Biochemist: A phenylalanine on a strand offers its ring to the binder at this site on ThiS, a sulfur carrier protein of thiamine biosynthesis from Thermodesulfobacteriota.

The target sequence is: MPSIVFNAFGFLQDECRKRNIPYQEARIEVPDGETVSGLLARLGIPEDIVEGVFINGRIMPFSTVLKDNDRVALVPPGTPGPHRFLLGISTCKQRS

The starting minibinder is: MSEIEIVEEVIEKLEELIEEFENGDPNYSHEEIEALYNALSDLDEENGFELVFPEEISPDWTDDQIKQWLEMLKFIAQTILDELEEQQQ

Modelled complex:
Amino acid sequence: MPSIVFNAFGFLQDECRKRNIPYQEARIEVPDGETVSGLLARLGIPEDIVEGVFINGRIMPFSTVLKDNDRVALVPPGTPGPHRFLLGISTCKQRS
Amino acid sequence: MSEIEIVEEVIEKLEELIEEFENGDPNYSHEEIEALYNALSDLDEENGFELVFPEEISPDWTDDQIKQWLEMLKFIAQTILDELEEQQQ
Repeated sequence: MPSIVFNAFGFLQDECRKRNIPYQEARIEVPDGETVSGLLARLGIPEDIVEGVFINGRIMPFSTVLKDNDRVALVPPGTPGPHRFLLGISTCKQRS
Repeated sequence: MSEIEIVEEVIEKLEELIEEFENGDPNYSHEEIEALYNALSDLDEENGFELVFPEEISPDWTDDQIKQWLEMLKFIAQTILDELEEQQQ
């Protein structure tokens, strides 16, 4: 099974804590072929409270398949950033 | 200092700052945290990693927004550290 390094920012840390999900550089095993959307569903994190995701320092669609040792970080709504950064985040859910 | 040593120092400082925000008593300057951002940005550019960085900090941000920004920088720093360590293999 692949394992990823999982992170969450801002208020998503509170949501993870409520669900007993470690969120600071936390190694988590994932099924082969699991997408970011699949991960959120399995962890019980509502997708609508996550605006975007970083994988290995890059903004990626929620349809991205997770690979062994991927560094994953969940981004809450309202995160400030440059126009290109914000545009990328807004497309995470729409581009599959 | 080696690139790895630079990133490790940046991570340590980011951890200290984040802890101060969590304790409700942050002690920082915009100049100090901008220097941490620039150190990581320079390493990304020099190595061609093409990582996505958040915007420069604004004086209008709340403590929660600044803390989240520091958390994002720490994630970027950890990503750079992993990339640099892989290059040594």

How do they fit together?

Structural biologist: That ring is target F9, and Q68, E71, M72 and F75 from the binder's third helix gather around it. Farther along the helix, D82 forms a salt bridge with target R71. In a binder loop, V52 lies against target F54, I59 and F85 and makes a backbone hydrogen bond with target G57. All the structures and binding changes here are computed, with no measurement to confirm them.

Biochemist: What happens with E71L and D82Q together?

Structural biologist: Predicted affinity is much lower. Leucine still touches target F9 but cannot make the glutamate's hydrogen bonds to target Q13 and the G10 backbone. Glutamine exchanges the salt bridge with target R71 for a hydrogen bond to the target's N69 backbone, and binder Q68 loses contacts too. Either mutation could be responsible, and the starting sequence remains the working design.

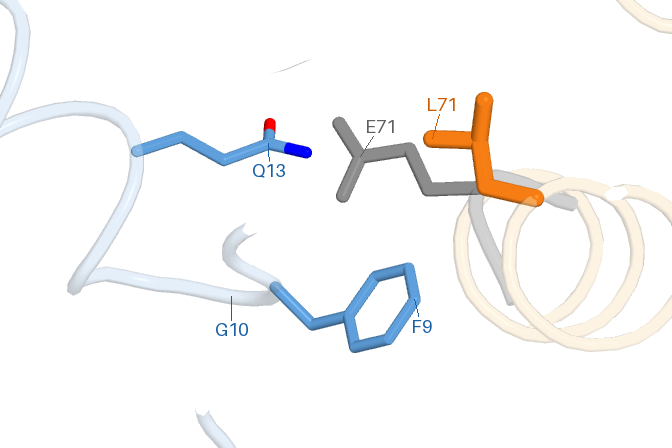
Binder E71L with target F9, G10 and Q13, showing the old side chain in gray, the new in orange and target residues in blue. Here and below, any dashes link polar atoms that lie close in one sampled model; the text follows the consensus of the predictions, so the two can differ.

Biochemist: And E71D with K74R?

Structural biologist: This variant has higher predicted affinity and becomes the working design. The shorter aspartate gives up the bond to target G10 but retains F9 and Q13. Where lysine had no lasting partner, arginine rests against target Q24 and hydrogen-bonds to it, and binder E22 also bonds to Q24. That added polar attachment may explain the gain, though the mutations are not separated.

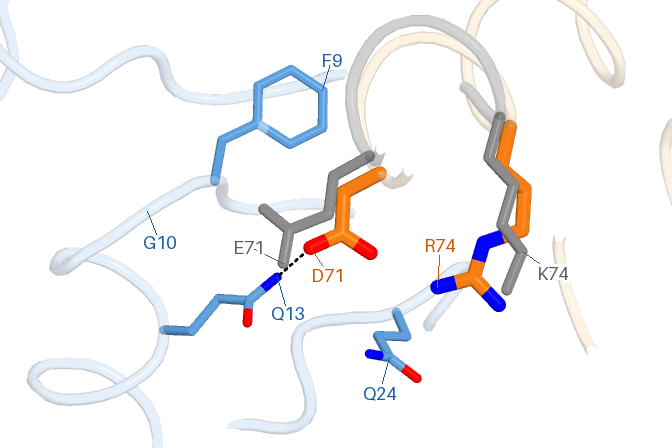
Binder E71D and K74R with target F9, G10, Q13 and Q24.

Biochemist: What does Q68R do?

Structural biologist: It sends predicted affinity far lower. Glutamine fits against target F9 and G10 while hydrogen-bonding to target T79; arginine keeps only the G10 contact. Binder R74 also loses its bond to target Q24. A long, charged side chain seems poorly suited to this spot.

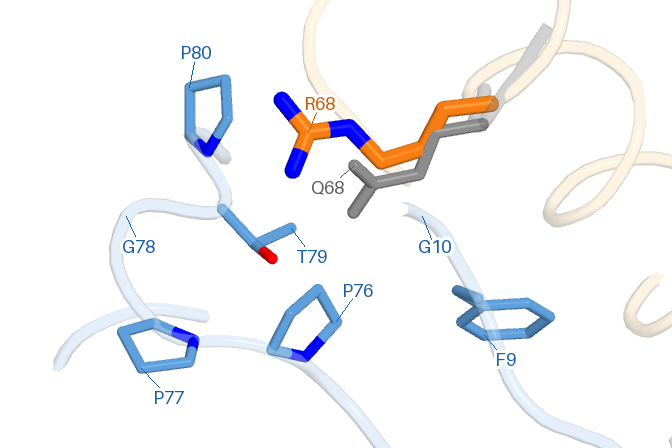
Binder Q68R with target F9, G10 and the P76 to P80 stretch.

Biochemist: How about Q68T with M72I?

Structural biologist: Again, predicted affinity is much lower. Threonine only grazes target F9 and G10 and lacks the bond to target T79. Methionine spans target F9, F54, T79 and F85, whereas isoleucine reaches just F9. Both replacements are shorter and branch near the backbone, so lost reach is a plausible cause.

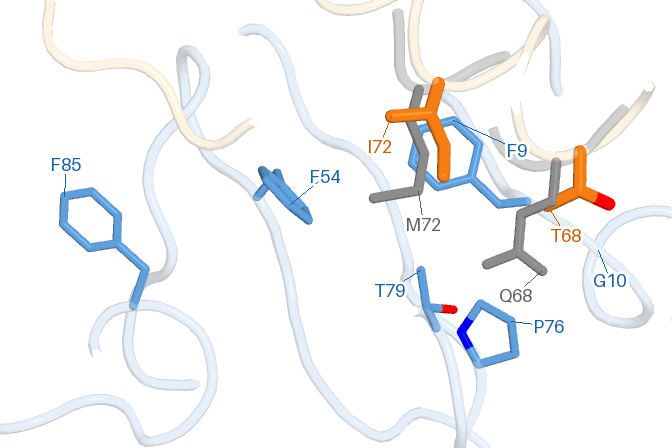
Binder M72I and Q68T with target F9, G10, F54, T79 and F85.

Biochemist: What comes of I18Y and Q68Y?

Structural biologist: Predicted affinity is lower. Position 18, on the binder's first helix, stays at the fringe of the interface. Y68 lies across target F9, G10, P76, T79 and P80, but without glutamine's hydrogen bond. Broader packing apparently fails to make up for that and for polar links lost elsewhere, although I18Y may contribute.

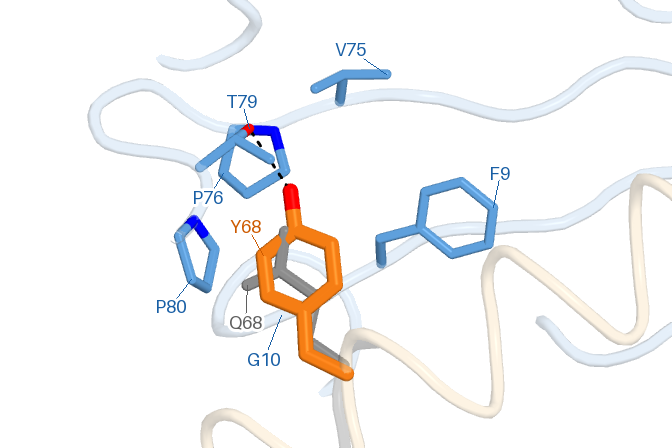
Binder Q68Y with target F9, G10, P76, T79 and P80.

Biochemist: And E55F combined with K67L?

Structural biologist: The pair gives far lower predicted affinity. In the binder loop, phenylalanine covers target P80, G81 and P82 but forfeits glutamate's hydrogen bond to the G81 backbone. On the third helix, leucine loses lysine's bond to target Q13 and finds no stable partner. Both remove a polar link, which probably outweighs the added nonpolar contact.

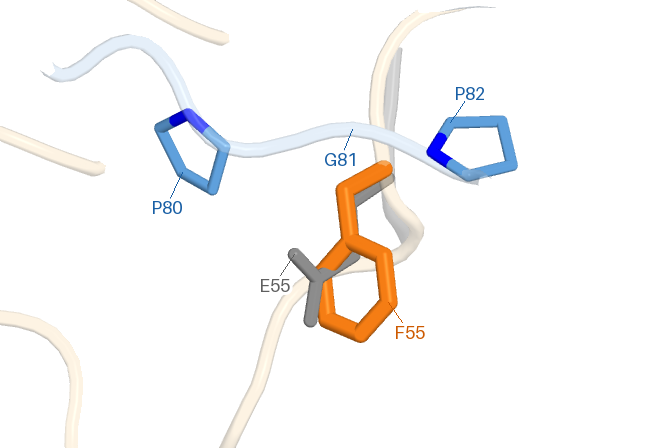
Binder E55F with target P80, G81 and P82.

Biochemist: What about D71I alone?

Structural biologist: Predicted affinity is much lower. The complex cannot be modelled reliably, so there are no new contacts to interpret. Isoleucine cannot reproduce aspartate's hydrogen bond to target Q13, which, alongside the leucine variant, suggests that this position needs a polar group.

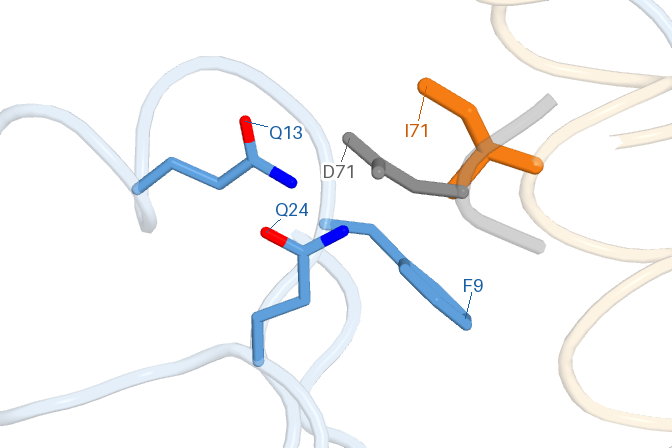
Binder D71I with target F9, Q13 and Q24.

Biochemist: How does M72I fare with F75Y?

Structural biologist: Predicted affinity is about the same, and the working design stays. Isoleucine again touches only target F9. Tyrosine keeps most of the ring's packing, and its hydroxyl adds hydrogen bonds to the target backbone at N56, G57 and R71. A gain at one position may be cancelling a loss at the other.

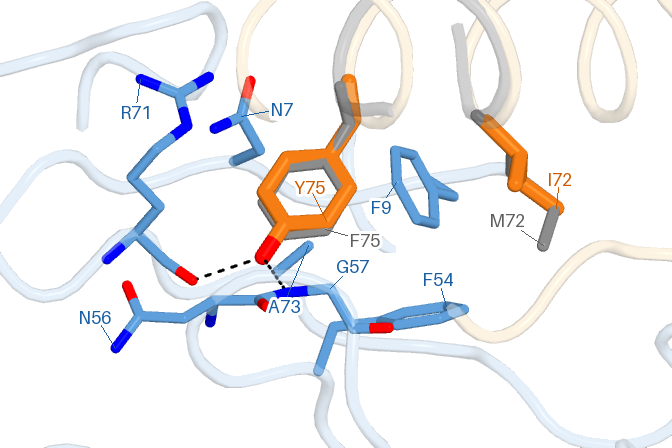
Binder F75Y and M72I with target F9, F54, N56, G57 and R71.

Biochemist: What follows from E22Q and L51R?

Structural biologist: Lower predicted affinity. On the first helix, glutamine loses glutamate's hydrogen bond to target Q24. In the loop, arginine keeps leucine's contact with target G57 and bonds to the N56 backbone, but brings a positive charge close to target R58. Repulsion, the missing bond or both could account for it.

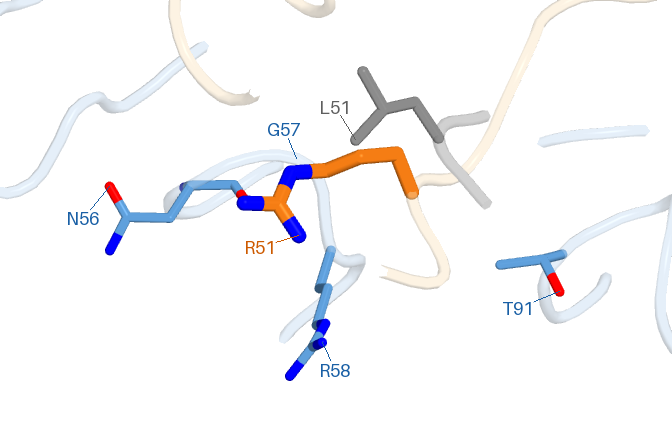
Binder L51R with target N56, G57 and R58.

Biochemist: And E55D with F75L?

Structural biologist: Here predicted affinity is far lower. Aspartate seems too short to maintain the bond to the target's G81 backbone. Leucine still meets target F9, F54 and R71, but loses the ring's contacts with N7, V72 and A73, presumably leaving that pocket underfilled. The cost cannot be divided between them.

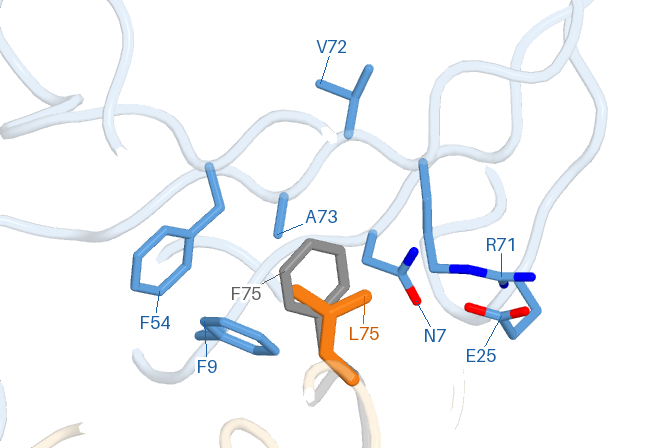
Binder F75L with target N7, F9, F54, R71, V72 and A73.

Biochemist: What about F75W and E83D?

Structural biologist: That variant also has much lower predicted affinity. Tryptophan touches nearly the same target residues, exchanging V72 for G57, while binder position 83 loses only a glancing contact with target R58. Those changes explain little. Binder E22 and R74 lose their bonds to target Q24, however, so the larger ring may shift the binder's seating.

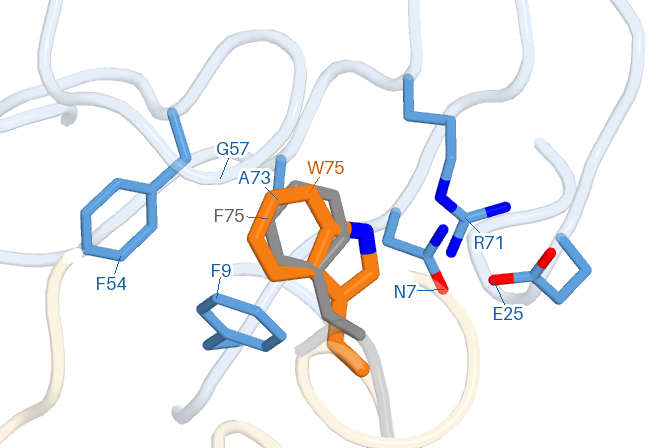
Binder F75W with target N7, F9, F54, G57, R71 and A73.

Biochemist: What does T79V on the binder do?

Structural biologist: Predicted affinity is higher, so the valine joins D71 and R74 in the working design. Threonine here touches target N56 without a steady hydrogen bond to the target. Valine replaces its hydroxyl with a methyl and contacts both N56 and G57. A nonpolar group is probably easier to bury than an unpaired hydroxyl.

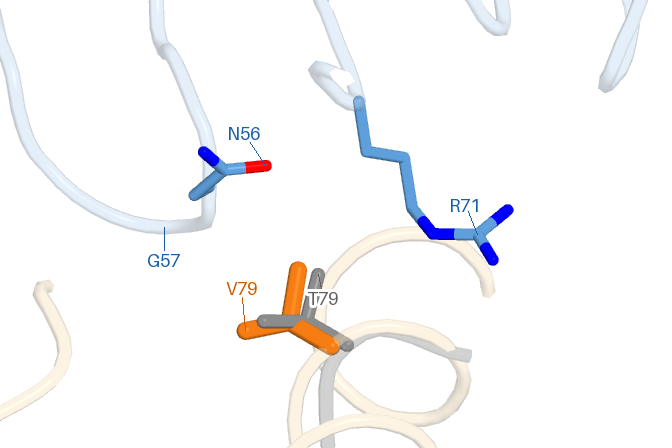
Binder T79V with target N56, G57 and R71.

Biochemist: How do P54I and Q78E compare with that?

Structural biologist: They leave predicted affinity lower. Glutamate keeps glutamine's contacts with target E25 and R71, but puts a negative charge beside E25. Isoleucine, like proline, merely brushes target P82, yet nearby binder V52 loses its backbone bond to target G57 and some packing. Charge repulsion and a disturbed loop are both plausible causes.

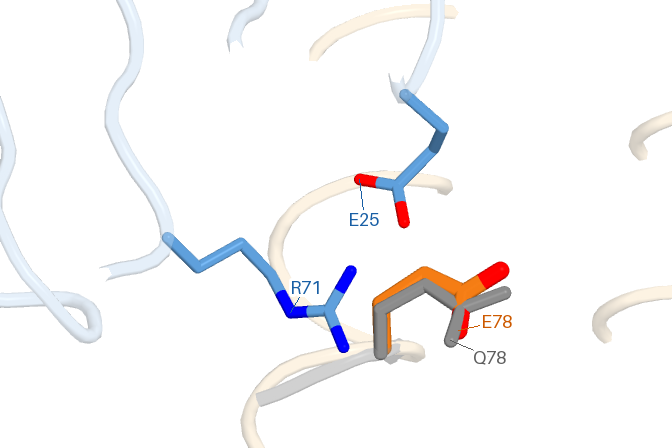
Binder Q78E with target E25 and R71.

Biochemist: And P54V with D82Y?

Structural biologist: Predicted affinity comes out far lower. Tyrosine removes the salt bridge to target R71 and makes no lasting contact in return. Valine hardly reaches target P82, while its loop neighbours loosen: V52 leaves target I59 and F85, and E55 loses its bond to target G81. The rigid proline may help shape this loop, though the lost salt bridge could matter as much.

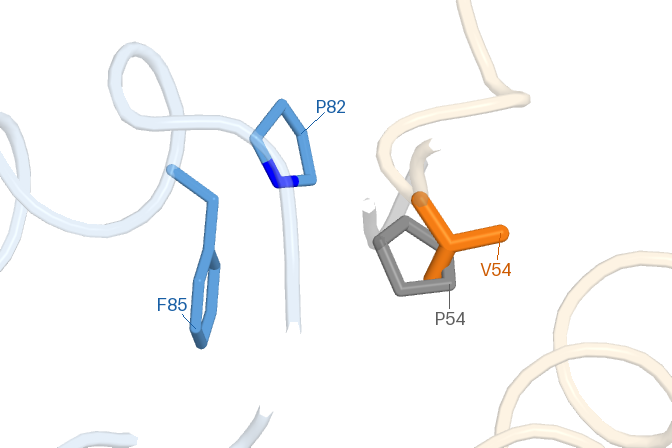
Binder P54V with target P82 and F85.

Biochemist: What does M72I do by itself?

Structural biologist: Alone, it gives lower predicted affinity. Isoleucine keeps target F9 and picks up L86, but loses target T79 and F85. This supports the idea that methionine's long, flexible chain spans the patch better, and that F75Y was compensating in the earlier pair.

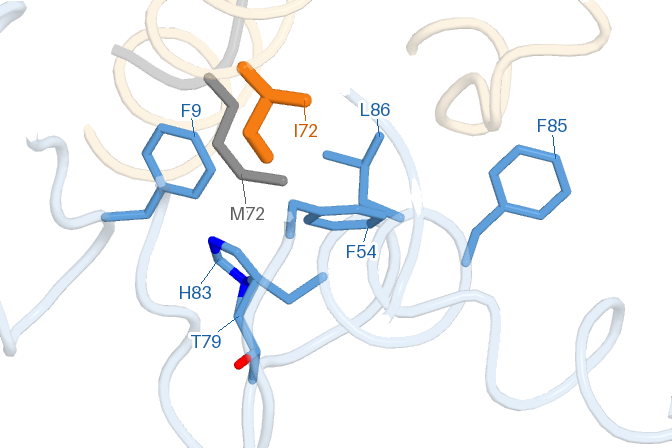
Binder M72I with target F9, F54, T79, F85 and L86.

Biochemist: And Q68R on the present working design?

Structural biologist: Predicted affinity is much lower here too. Arginine now touches target G10, P76 and T79 and bonds to the G78 backbone, but again lacks glutamine's contact with target F9 and hydrogen bond to T79. The new contacts do not appear to substitute for that particular fit.

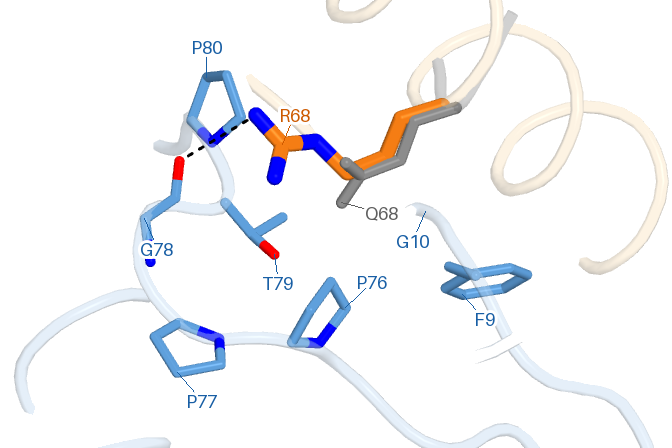
Binder Q68R with target F9, G10, P76, G78 and T79.

Biochemist: What happens with F75Y and Q78H?

Structural biologist: Predicted affinity is higher, and both enter the working design. Tyrosine preserves the ring's contacts with target N7, F9, F54, R71, V72 and A73, while hydrogen-bonding to the target backbone at N56, G57 and R71. Histidine sits against target E25 and R71 as glutamine does. The hydroxyl is the likelier source of the gain, but no variant isolates it.

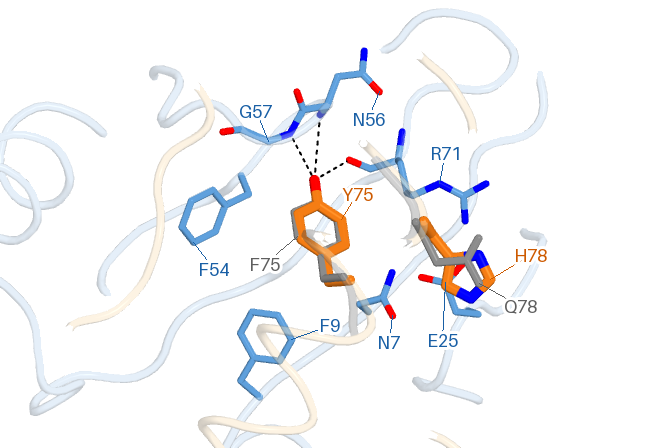
Binder F75Y and Q78H with target F9, E25, F54, N56, G57 and R71.

Biochemist: How about V52D with H78F?

Structural biologist: Predicted affinity is essentially unchanged, so neither is kept. Aspartate retains the backbone bond to target G57 and gives up valine's packing against target F54 and F85, gaining a salt bridge to R84 and a bond to the I59 backbone. Phenylalanine has the same neighbours as histidine. Polar gains may roughly balance nonpolar losses.

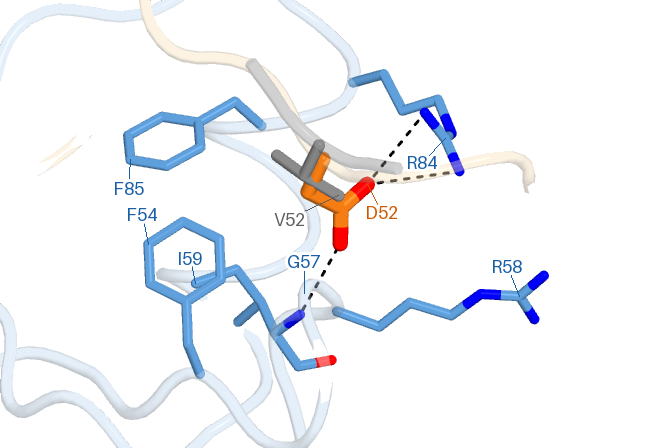
Binder V52D with target F54, G57, R58, I59, R84 and F85.

Biochemist: And E50P with M72I?

Structural biologist: Together they make predicted affinity far lower. Proline settles against target R58, which glutamate scarcely reaches, but neighbouring binder F49 loses its backbone hydrogen bond to that arginine. Isoleucine keeps target F9 and loses F54 and T79. A constrained loop may compound the cost of removing methionine.

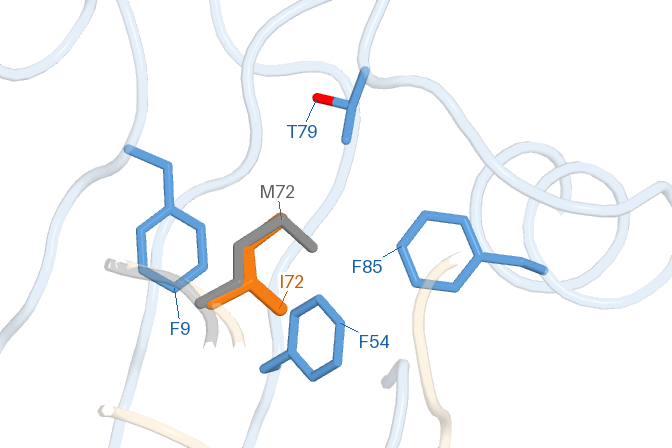
Binder M72I with target F9, F54, T79 and F85.

Biochemist: Which design is best overall?

Structural biologist: The one carrying E71D, K74R, F75Y, Q78H and T79V, all on the third helix. Its predicted affinity is much higher than that of the starting design, and its interface is modelled with confidence.

Its sequence is: MSEIEIVEEVIEKLEELIEEFENGDPNYSHEEIEALYNALSDLDEENGFELVFPEEISPDWTDDQIKQWLDMLRYIAHVILDELEEQQQ

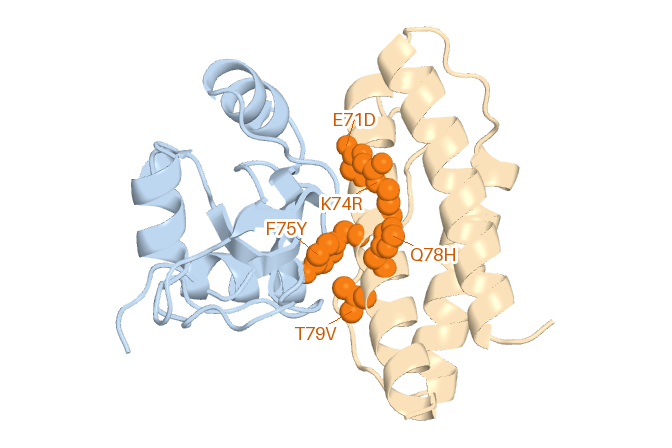
The whole final complex, with the target pale blue, the binder pale orange and side chains that differ from the start as orange spheres.

Biochemist: So what does this target want from a binder?

Structural biologist: The predictions favor a helix that covers target F9 and F54 with closely fitted side chains: glutamine at 68 to bond with target T79, flexible methionine at 72, and tyrosine at 75 to fill the pocket and bond with the target backbone. Around that core, they favor aspartate at 71 and lysine at 67 for target Q13, arginine at 74 and glutamate at 22 for target Q24, a neutral residue at 78, valine at 79, and aspartate at 82 for target R71.

In the binder loop, they favor keeping P54, E55 and the backbone bonds from positions 49 and 52, though the side chain at 52 appears more tolerant. They argue against replacing hydrogen-bonding groups with nonpolar ones, branching at 72, markedly resizing 68 or 75, and placing like charges beside target E25 or R58. Much of this rests on paired mutations, with the most direct support at binder positions 68, 71, 72 and 79.